Fitting a nanobody to an Aha1-like domain

A site that mixes aromatic rings, exposed backbone and charged side chains poses a chemical problem: a binder must cover the greasy surface without stranding polar groups that would otherwise bond to water. Our example is the activator of Hsp90 ATPase homologue 1/2-like C-terminal domain-containing protein from Pilimelia. All structures and effects here are computational, with each verdict coming from a prediction and none from an assay.

The target sequence is: MTPYGTGPAPAPLLHTVTVARPPDVTFALFTGGFGRWWPLSTHSVGGPRAVAVRLGDSVGGQVVEAVADGPPVLWGTVTVWDPPYRVAFSWHPGTPEPEATYVEVTFTRVDAATEVTLRHAGWANRPDGPAARERYARDWPLVLDHFTRACAAADARQ

The starting binder, a nanobody, is: QVQLVESGGGLVQAGGSLRLSCAASGRTSSIYAMGWFRQAQGKEREFVATILLDDGSTYYTNSVKGRFTISRDDATNTVYLQMNSLKPEDTAIYYCAASVQSMFGNPAYPSQYHYWGQGTQVTVSS

Backbone model:
Amino acid sequence: MTPYGTGPAPAPLLHTVTVARPPDVTFALFTGGFGRWWPLSTHSVGGPRAVAVRLGDSVGGQVVEAVADGPPVLWGTVTVWDPPYRVAFSWHPGTPEPEATYVEVTFTRVDAATEVTLRHAGWANRPDGPAARERYARDWPLVLDHFTRACAAADARQ
Amino acid sequence: QVQLVESGGGLVQAGGSLRLSCAASGRTSSIYAMGWFRQAQGKEREFVATILLDDGSTYYTNSVKGRFTISRDDATNTVYLQMNSLKPEDTAIYYCAASVQSMFGNPAYPSQYHYWGQGTQVTVSS
């Protein structure tokens, strides 16, 4: 159903990284460790005022940014919580909730490692869907590099 | 901190042209996007145009497409808005804005911009 669009909805984004950790550890680092690895200084709604971010640990949990001298900023809401295999959430940082896109992250065992696949879809919900998709296509690999570095560093400390 | 200074506003007859300039200073290496918003008397501030500084991508509100062109001069950290075929409904205070965040938000939304200029008046007479 495409009552207003003149072209096909933009295709989902897919990004895959592999980390030398089992799926339960990798899932915990992605989710419980979200605020430690997410590059908040460059990727936040509050910019210079962003203080912290966290990802809730149940369906209905919030993905939320704490901001200095202001109310929290909701990035999205957890829609799937299936440790250690899958987490999904709505995604609208800096946009109204009705324009939300959807992120799903799966954690698949490959020998002693985990293949982490991020799927980002729902671009037809955005007025600027095609342009937004291209910005995320450029930036998701940069953001996920912080995650893979955090996974590598955890061997040394955790 | 980033500071933004607009110039180039003024009075022009319908069909005429103006070029607005916005010079950025301070921590300019952190700027992801620079753009123009406008506010007519009694109306809310509305998006006009934005340029992304990393790849030069441009975005325009529909009412200005084909008439306005946003561009940049990286050597001077200056962004321009060339406004052609001006109409009385283009009359407004034009504000320069800068964003320091990356993929988030929508360039058309004022809430995505962290720094604002003081504005320059553009008046288009019939």
């Amino acid at each position: 159903m495409t009552p207003y669009g003149t072209g096909p909805a933009p295709a989902p984004l897919l990004h895959t990284v592999t980390v030398a950790r089992p799926p339960d550890v990798t899932f915990a680092l992605f989710t419980g460790g979200f605020g430690r690895w997410w590059p908040l200084s460059t990727h936040s709604v509050g910019g210079p005022r962003a203080v912290a971010v966290r990802l809730g640990d149940s369906v209905g949990g919030q993905v939320v940014e704490a901001v200095a001298d202001g109310p929290p900023v909701l990035w999205g809401t957890v829609t799937v919580w299936d440790p250690p295999y899958r987490v999904a959430f709505s995604w609208h940082p800096g946009t109204p909730e009705p324009e939300a896109t959807y992120v799903e992250v799966t954690f698949t065992r490959v020998d002693a490692a985990t293949e982490v696949t991020l799927r980002h879809a729902g671009w037809a919900n955005r007025p600027d869907g095609p342009a937004a998709r291209e910005r995320y296509a450029r930036d998701w690999p940069l953001v996920l590099d912080h995650f893979t570095r955090a996974c590598a560093a955890a061997d040394a400390r955790q | 901190q980033v500071q933004l200074v607009e110039s180039g506003g003024g009075l022009v007859q319908a069909g005429g042209s103006l070029r607005l300039s916005c010079a950025a200073s301070g921590r300019t290496s952190s700027i992801y996007a620079m753009g123009w918003f406008r506010q007519a008397q009694g109306k809310e501030r509305e998006f006009v145009a934005t340029i992304l500084l990393d790849d030069g991508s441009t975005y325009y509100t529909n009412s200005v497409k084909g008439r306005f062109t946003i561009s940049r001069d990286d050597a001077t950290n200056t962004v321009y808005l060339q406004m052609n075929s001006l109409k009385p409904e283009d009359t407004a205070i034009y504000y320069c804005a800068a964003s320091v965040q990356s993929m988030f938000g929508n360039p058309a939304y004022p809430s995505q911009y962290h720094y604002w200029g003081q504005g320059t008046q553009v008046t288009v007479s019939s």

Numbering runs sequentially along each chain, without an antibody scheme. The binder's third complementarity-determining loop, CDR3, makes most of the starting contacts, setting Phe104 among the target's Trp38, His43, Ser44, Val45, Trp75, Trp91 and Pro93. CDR1 and CDR2 reach a target helix bearing Arg135 and Arg138. Every mutation is in the binder, and each trial is compared with the template, the best design so far.

In trial 1, with p.Asp54Asn/p.Gly105Ser, the binder is expected to bind far less tightly. In the template, Asp54 of CDR2 forms a salt bridge with target Arg138, while the backbone of Gly105 in CDR3 hydrogen-bonds to the target's Pro93 backbone, Arg126 and Arg135. The variant has no reliable placement. Asparagine removes a charge and serine adds a side chain at a close approach, so either could be responsible.

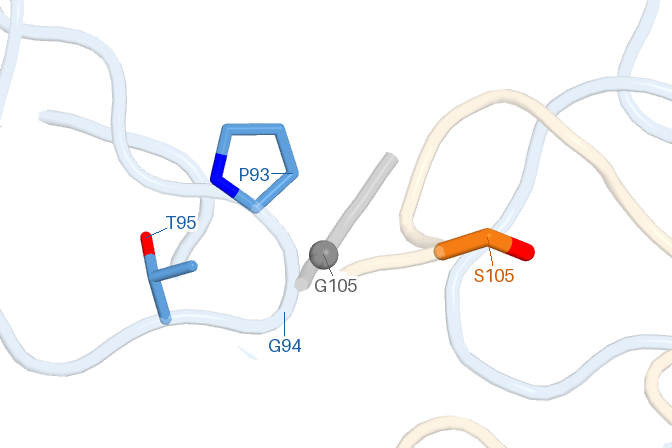
The p.Gly105Ser variant is overlaid on the template's pose near target Pro93, Gly94 and Thr95, with the old side chain gray, the new one orange and target residues blue. Only one of the repeated predictions is pictured each time, with dashes for its possible hydrogen bonds; the text follows the consensus of the predictions, so the two can differ.

Trial 2 makes p.Gly105Arg/p.Tyr115Arg, which is predicted to hinder binding severely. No dependable complex emerges. Tyr115 of CDR3 only grazes target Pro48 in the template, whereas Gly105 bonds to target Arg126 and Arg135. A long cation beside those arginines is the likelier problem, although the mutations are not separated.

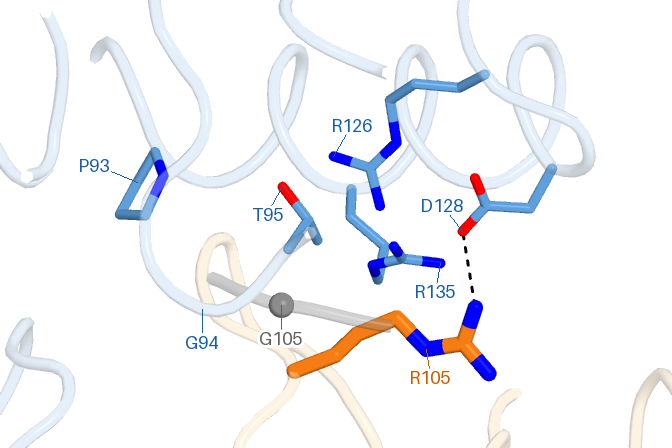
Here p.Gly105Arg is shown with target Pro93, Gly94, Thr95, Arg126, Asp128 and Arg135.

In trial 3, p.Asn106Phe probably leaves the binder binding the target much less tightly. Asn106 of CDR3 rests against target Asp128 and hydrogen-bonds to it, and this mutation alone leaves the pose uncertain. A phenyl ring cannot replace that bond, and we can infer that its greasy bulk suits the charged neighborhood poorly.

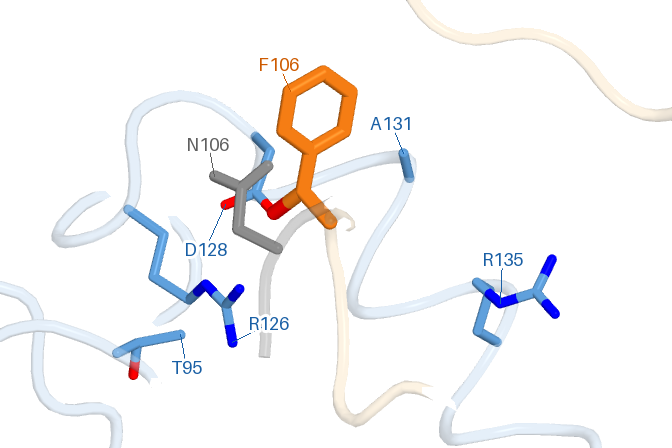
The site of p.Asn106Phe is drawn with target Thr95, Arg126, Asp128, Ala131 and Arg135.

Trial 4 is p.Asn106Ser/p.His114Ser, whose predicted effect on binding is strongly detrimental. Besides the bond from Asn106 to target Asp128, the template has CDR3's His114 hydrogen-bonded to the target's Val45 backbone and lying against Gly47 and Pro48. The variant cannot be placed with confidence. Serine is polar but may be too short at either position.

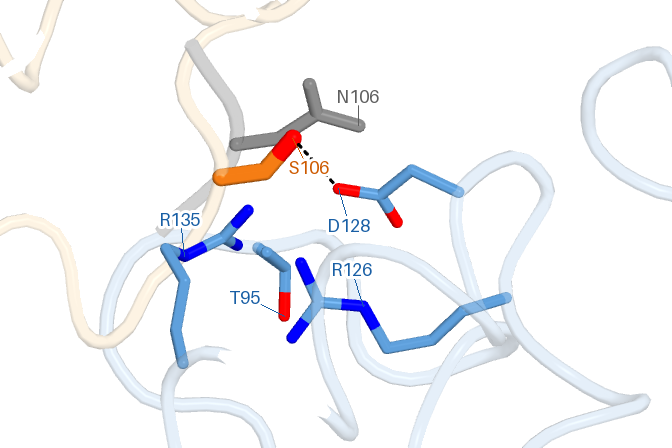
This view shows p.Asn106Ser with target Thr95, Arg126, Asp128 and Arg135.

After p.Tyr109Lys/p.Tyr115Ile in trial 5, the modelled interface is plausibly far less stable. Tyr109 of CDR3 covers target Thr95, Pro96 and Glu99 and hydrogen-bonds to the glutamate, while Tyr115 is peripheral. Lysine might seem a good partner for Glu99, yet no convincing pose results. Losing the broad ring at 109 is a reasonable explanation, though isoleucine at 115 may contribute.

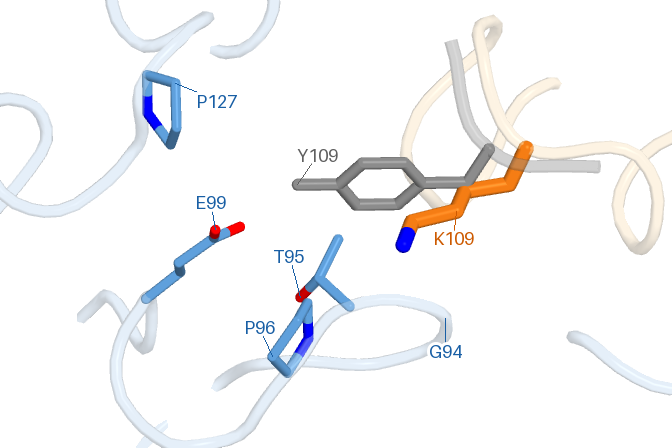
Target Gly94, Thr95, Pro96, Glu99 and Pro127 accompany p.Tyr109Lys.

With p.Tyr32Asp/p.Asn106Asp in trial 6, the binder is expected to bind much more weakly. Tyr32 of CDR1 hydrogen-bonds to target Arg138, but Asp32 keeps no consistent contact. Asp106 still touches target Asp128, now without the hydrogen bond, and brings a negative charge near both that residue and Glu99. Binder Met103, Pro107 and Tyr109 also lose contacts. Repulsion probably adds to the loss at 32, since aspartate keeps asparagine's shape but lacks its hydrogen-bond donor.

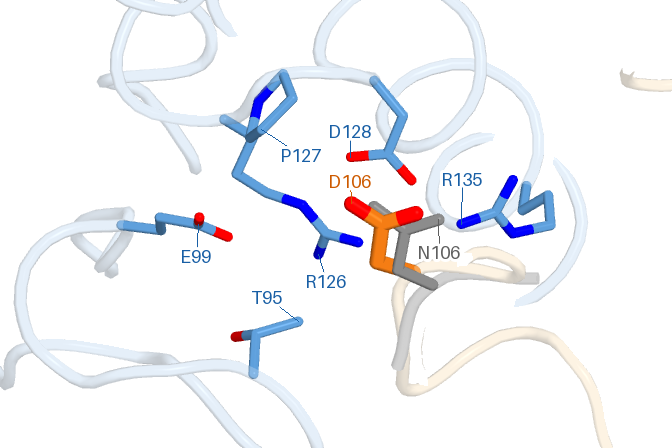
The p.Asn106Asp mutation appears with target Thr95, Glu99, Arg126, Pro127, Asp128 and Arg135.

Trial 7 makes p.Tyr115Trp, which is predicted to be roughly binding-neutral. The larger ring settles against target Pro48, which tyrosine only brushes, but binder Met103 loses contact with target Trp38 and Trp140. The gain and the loss may cancel. The starting design remains the template.

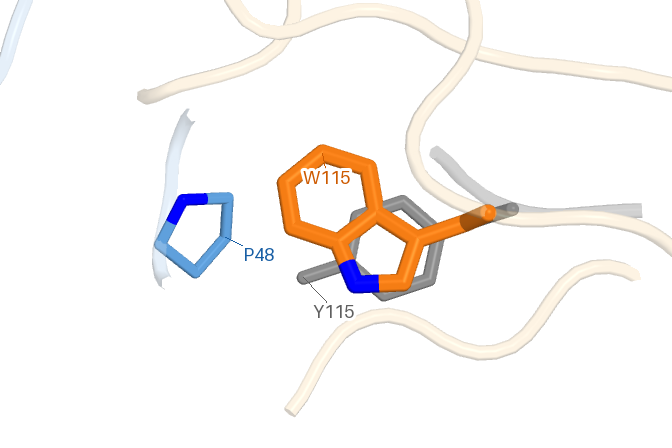
Here p.Tyr115Trp is drawn beside target Pro48.

In trial 8, p.Ser102Pro/p.Gly105Arg probably leaves the binder holding the target far less tightly. Ser102 of CDR3 makes a main-chain hydrogen bond with the backbone of target Thr42 and leans on His43. Proline restricts the backbone and has no amide hydrogen to donate, while arginine again replaces the closely fitted Gly105. With no trustworthy pose, we cannot divide the blame.

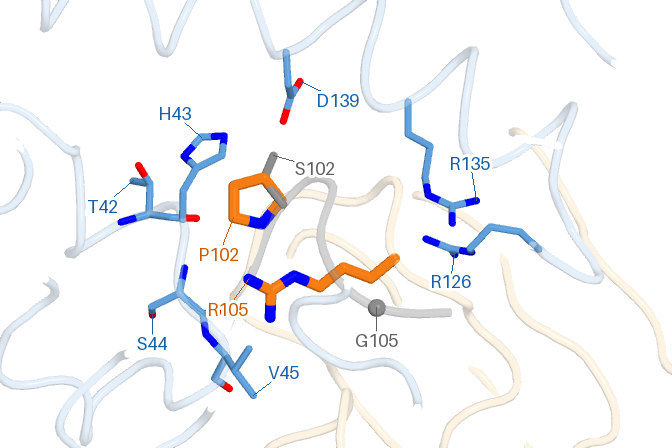
The p.Ser102Pro/p.Gly105Arg variant is overlaid on the template's pose with target Thr42, His43, Ser44, Val45, Arg126, Arg135 and Asp139.

Trial 9 is p.His114Asn, and its computed effect on binding is favorable. Locally this is surprising, because Asn114 gives up histidine's bond to the target's Val45 backbone and only skims Gly46 and Pro48. Elsewhere, binder Gln101 gains contact with target Gly47, and the backbones of binder Met103 and Phe104 bond to target Arg135 and Tyr136 respectively, although Met103 loses some packing. The benefit may come from CDR3 resettling as a whole. This variant becomes the template.

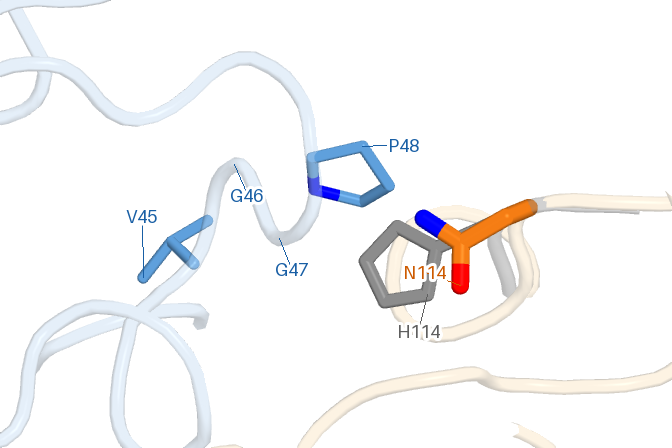
The close-up shows p.His114Asn with target Val45, Gly46, Gly47 and Pro48.

After p.Gln101Tyr/p.Gly105Leu in trial 10, the predicted interface is plausibly much less stable. In this template, Gln101 of CDR3 hydrogen-bonds to the target's Val45 backbone and touches Gly47, and Gly105 still bonds to target Arg126 and Arg135. The variant finds no reliable pose. Both replacements add bulk, and either could crowd the loop away from the target.

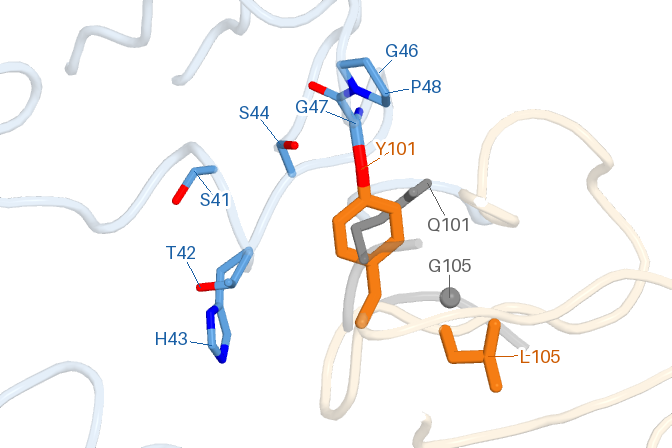
The p.Gln101Tyr/p.Gly105Leu variant is shown with target Ser41, Thr42, His43, Ser44, Gly46, Gly47 and Pro48.

With p.Asp55Gln/p.Ser111Asn in trial 11, the binder is expected to bind more tightly. In CDR2, Asp55's salt bridge to target Arg138 gives way to Gln55 resting against that arginine. In CDR3, Ser111 hardly reaches target Gly94, whereas Asn111 hydrogen-bonds to its backbone, and binder Tyr109 regains its packing against target Glu99. The longer amide at 111 may supply the gain, but neither mutation is tested alone. Both enter the template.

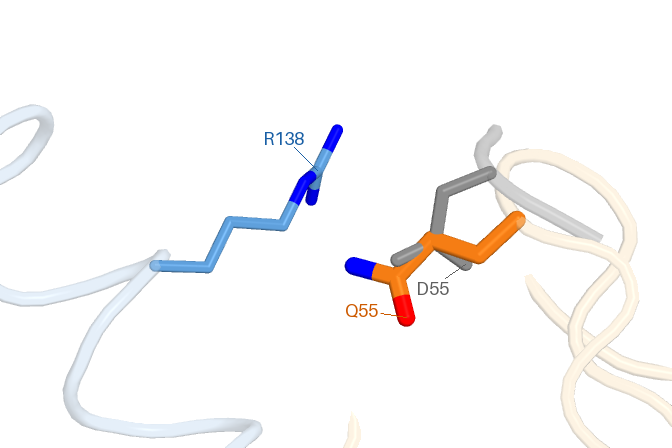
Here p.Asp55Gln is drawn with target Arg138.

Trial 12 makes p.Gln101Thr/p.Asn114His, which is predicted to help binding. Thr101 keeps glutamine's contact with target Thr42, leaves Gly47, and bonds to the backbone of Ser44 instead of Val45. The restored His114 takes up the bond to target Val45 and lies against Gly47 and Pro48. Binder Tyr115 gains contact with target Pro48, while binder Tyr59 leaves target Ala131.

Compare trial 9, where removing histidine is favorable in the model. Perhaps Gln101 and His114 compete for the same stretch of target backbone, while the shorter threonine lets each position have its own partner. Both mutations are carried forward.

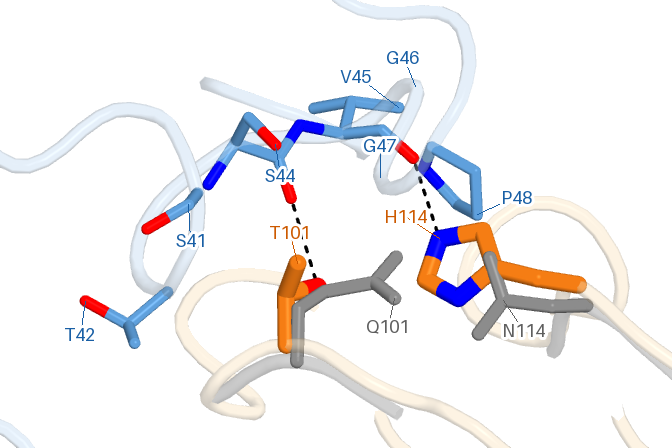
The p.Gln101Thr/p.Asn114His pair appears with target Ser41, Thr42, Ser44, Val45, Gly46, Gly47 and Pro48.

In trial 13, p.Ser102Asn/p.His114Gly probably leaves the binder binding far less tightly. Asn102 preserves serine's contacts with target Thr42, His43 and Asp139, and adds a hydrogen bond to His43. Gly114, however, has no lasting contact with the target, and binder Tyr59, Asn111 and Tyr115 also lose interactions. The contacts point toward the missing histidine, without clearing Asn102.

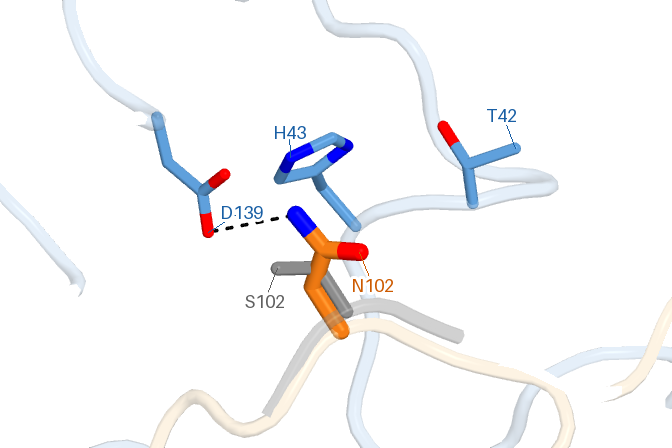
Target Thr42, His43 and Asp139 are drawn around p.Ser102Asn.

Trial 14 is p.Leu52Trp, and its predicted effect on binding is detrimental. Leu52 of CDR2 only brushes target Arg135, while tryptophan lies against it. Yet binder Tyr59 loses its hydrogen bond to that arginine and binder Pro107 loses its contact with it, even as Tyr59 and Asn106 gain contact with target Asp128. The large ring seems to displace better partners for Arg135.

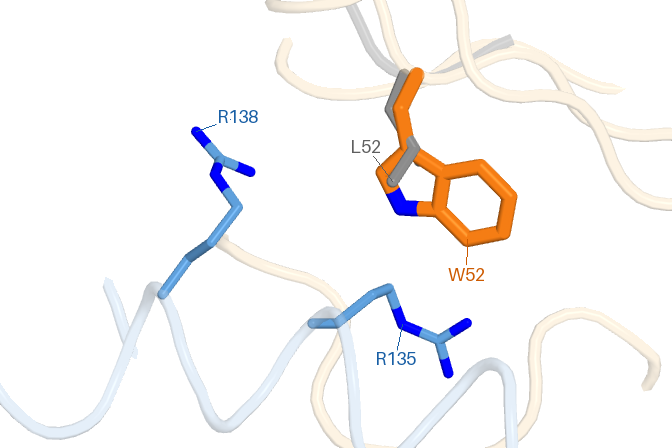
This view shows p.Leu52Trp with target Arg135 and Arg138.

After p.Phe104Tyr/p.Asn111Pro in trial 15, the modelled interface is plausibly far less stable. The template's Phe104 nests among target His43, Ser44, Val45, Trp75, Trp91, Pro93 and Tyr136. Tyr104 loses all this packing and makes only a backbone bond to target Arg135. Pro111 loses the bond to target Gly94, and the binder shifts, trading other contacts as it moves. The pocket may not accommodate a hydroxyl, or proline may distort the loop; this trial cannot tell us which.

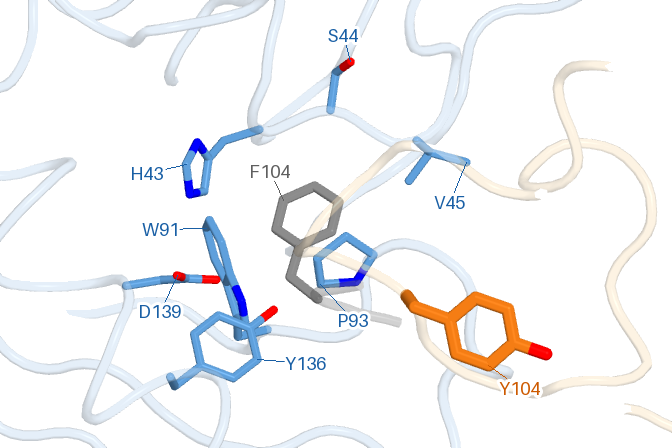
The p.Phe104Tyr mutation is shown with target His43, Ser44, Val45, Trp91, Pro93, Tyr136 and Asp139.

With p.His114Ser in trial 16, the binder is expected to bind much less tightly. Serine keeps none of histidine's hold on target Val45, Gly47 and Pro48, and binder Tyr59, Asn111 and Tyr115 lose the same interactions as in trial 13. This mutation isolates position 114. With threonine at 101, a short side chain here apparently leaves the target's Val45 backbone without a binder partner.

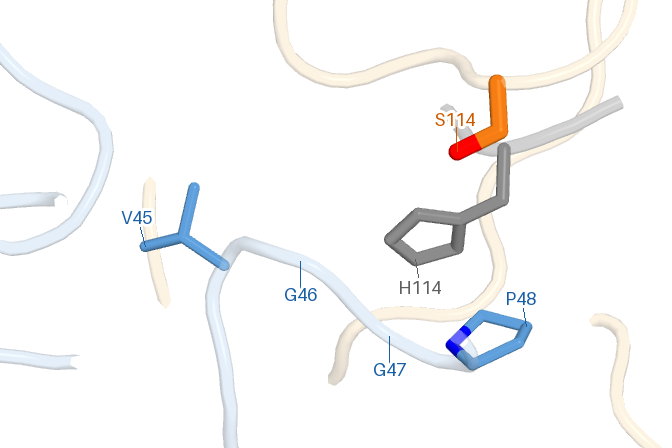
Here p.His114Ser is drawn with target Val45, Gly46, Gly47 and Pro48.

Trial 17 makes p.Thr101Lys/p.Gly105Leu, which is predicted to hinder binding greatly. Thr101 fits against target Thr42 and bonds to the Ser44 backbone, and Gly105 bonds to target Arg126 and Arg135. With lysine and leucine in their places, no credible pose remains. Crowding at 105 would fit every replacement tried there, although each comes with a second mutation.

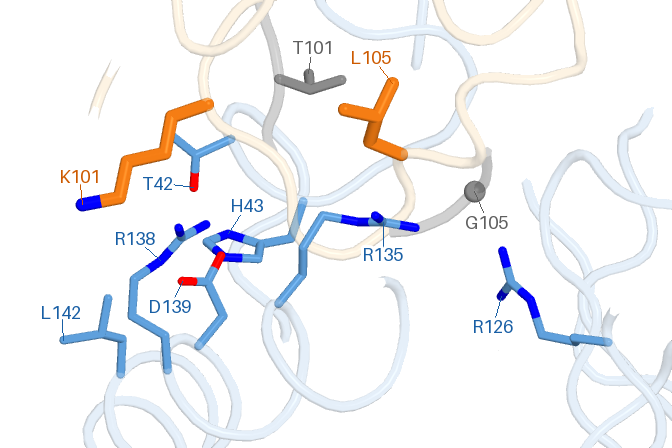
The p.Thr101Lys/p.Gly105Leu variant appears with target Thr42, His43, Arg126, Arg135, Arg138, Asp139 and Leu142.

The best design overall is the template from trial 12, carrying p.Asp55Gln/p.Gln101Thr/p.Ser111Asn, with histidine back at 114. Its interface is confidently modelled, and it is predicted to bind far better than the starting nanobody.

Its sequence is: QVQLVESGGGLVQAGGSLRLSCAASGRTSSIYAMGWFRQAQGKEREFVATILLDQGSTYYTNSVKGRFTISRDDATNTVYLQMNSLKPEDTAIYYCAASVTSMFGNPAYPNQYHYWGQGTQVTVSS

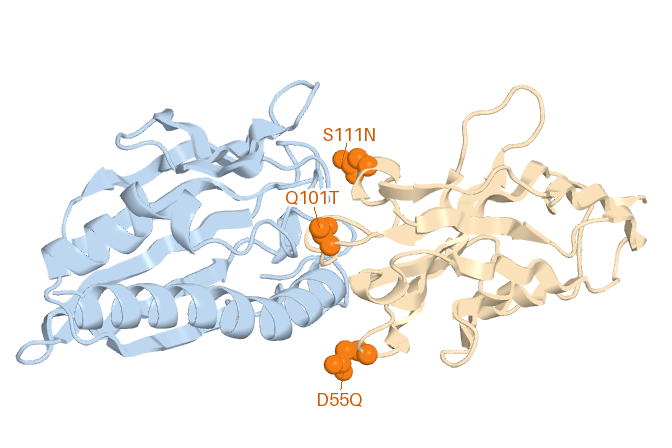
The whole final complex is shown with the target pale blue, the binder pale orange and the side chains that differ from the start as orange spheres.

For this target, the predictions favor an interface carried by CDR3. At its center, they favor phenylalanine at binder position 104, in the pocket lined by target Trp75, Trp91 and Tyr136, followed by glycine at 105, whose backbone meets target Arg126 and Arg135. Tyrosine at 109 covers the target's Thr95, Pro96 and Glu99. Around this core they favor neutral polar residues that reach target backbone: Thr101 to Ser44, Ser102 to Thr42, Asn111 to Gly94 and, alongside Thr101, His114 to Val45. Asparagine remains the preferred residue at 106, although its initial bond to target Asp128 does not persist. Glutamine at 55 serves against target Arg138 without a salt bridge, and 115 accepts tyrosine or, in the starting design, tryptophan.

The predictions argue most directly against phenylalanine at 106, tryptophan at 52, and serine at 114 when 101 is threonine. On the weaker evidence of paired mutations, they also discourage any side chain at 105, negative charge at 106, bulky or long cationic residues at 101, lysine at 109, tyrosine at 104, and proline at 102 or 111.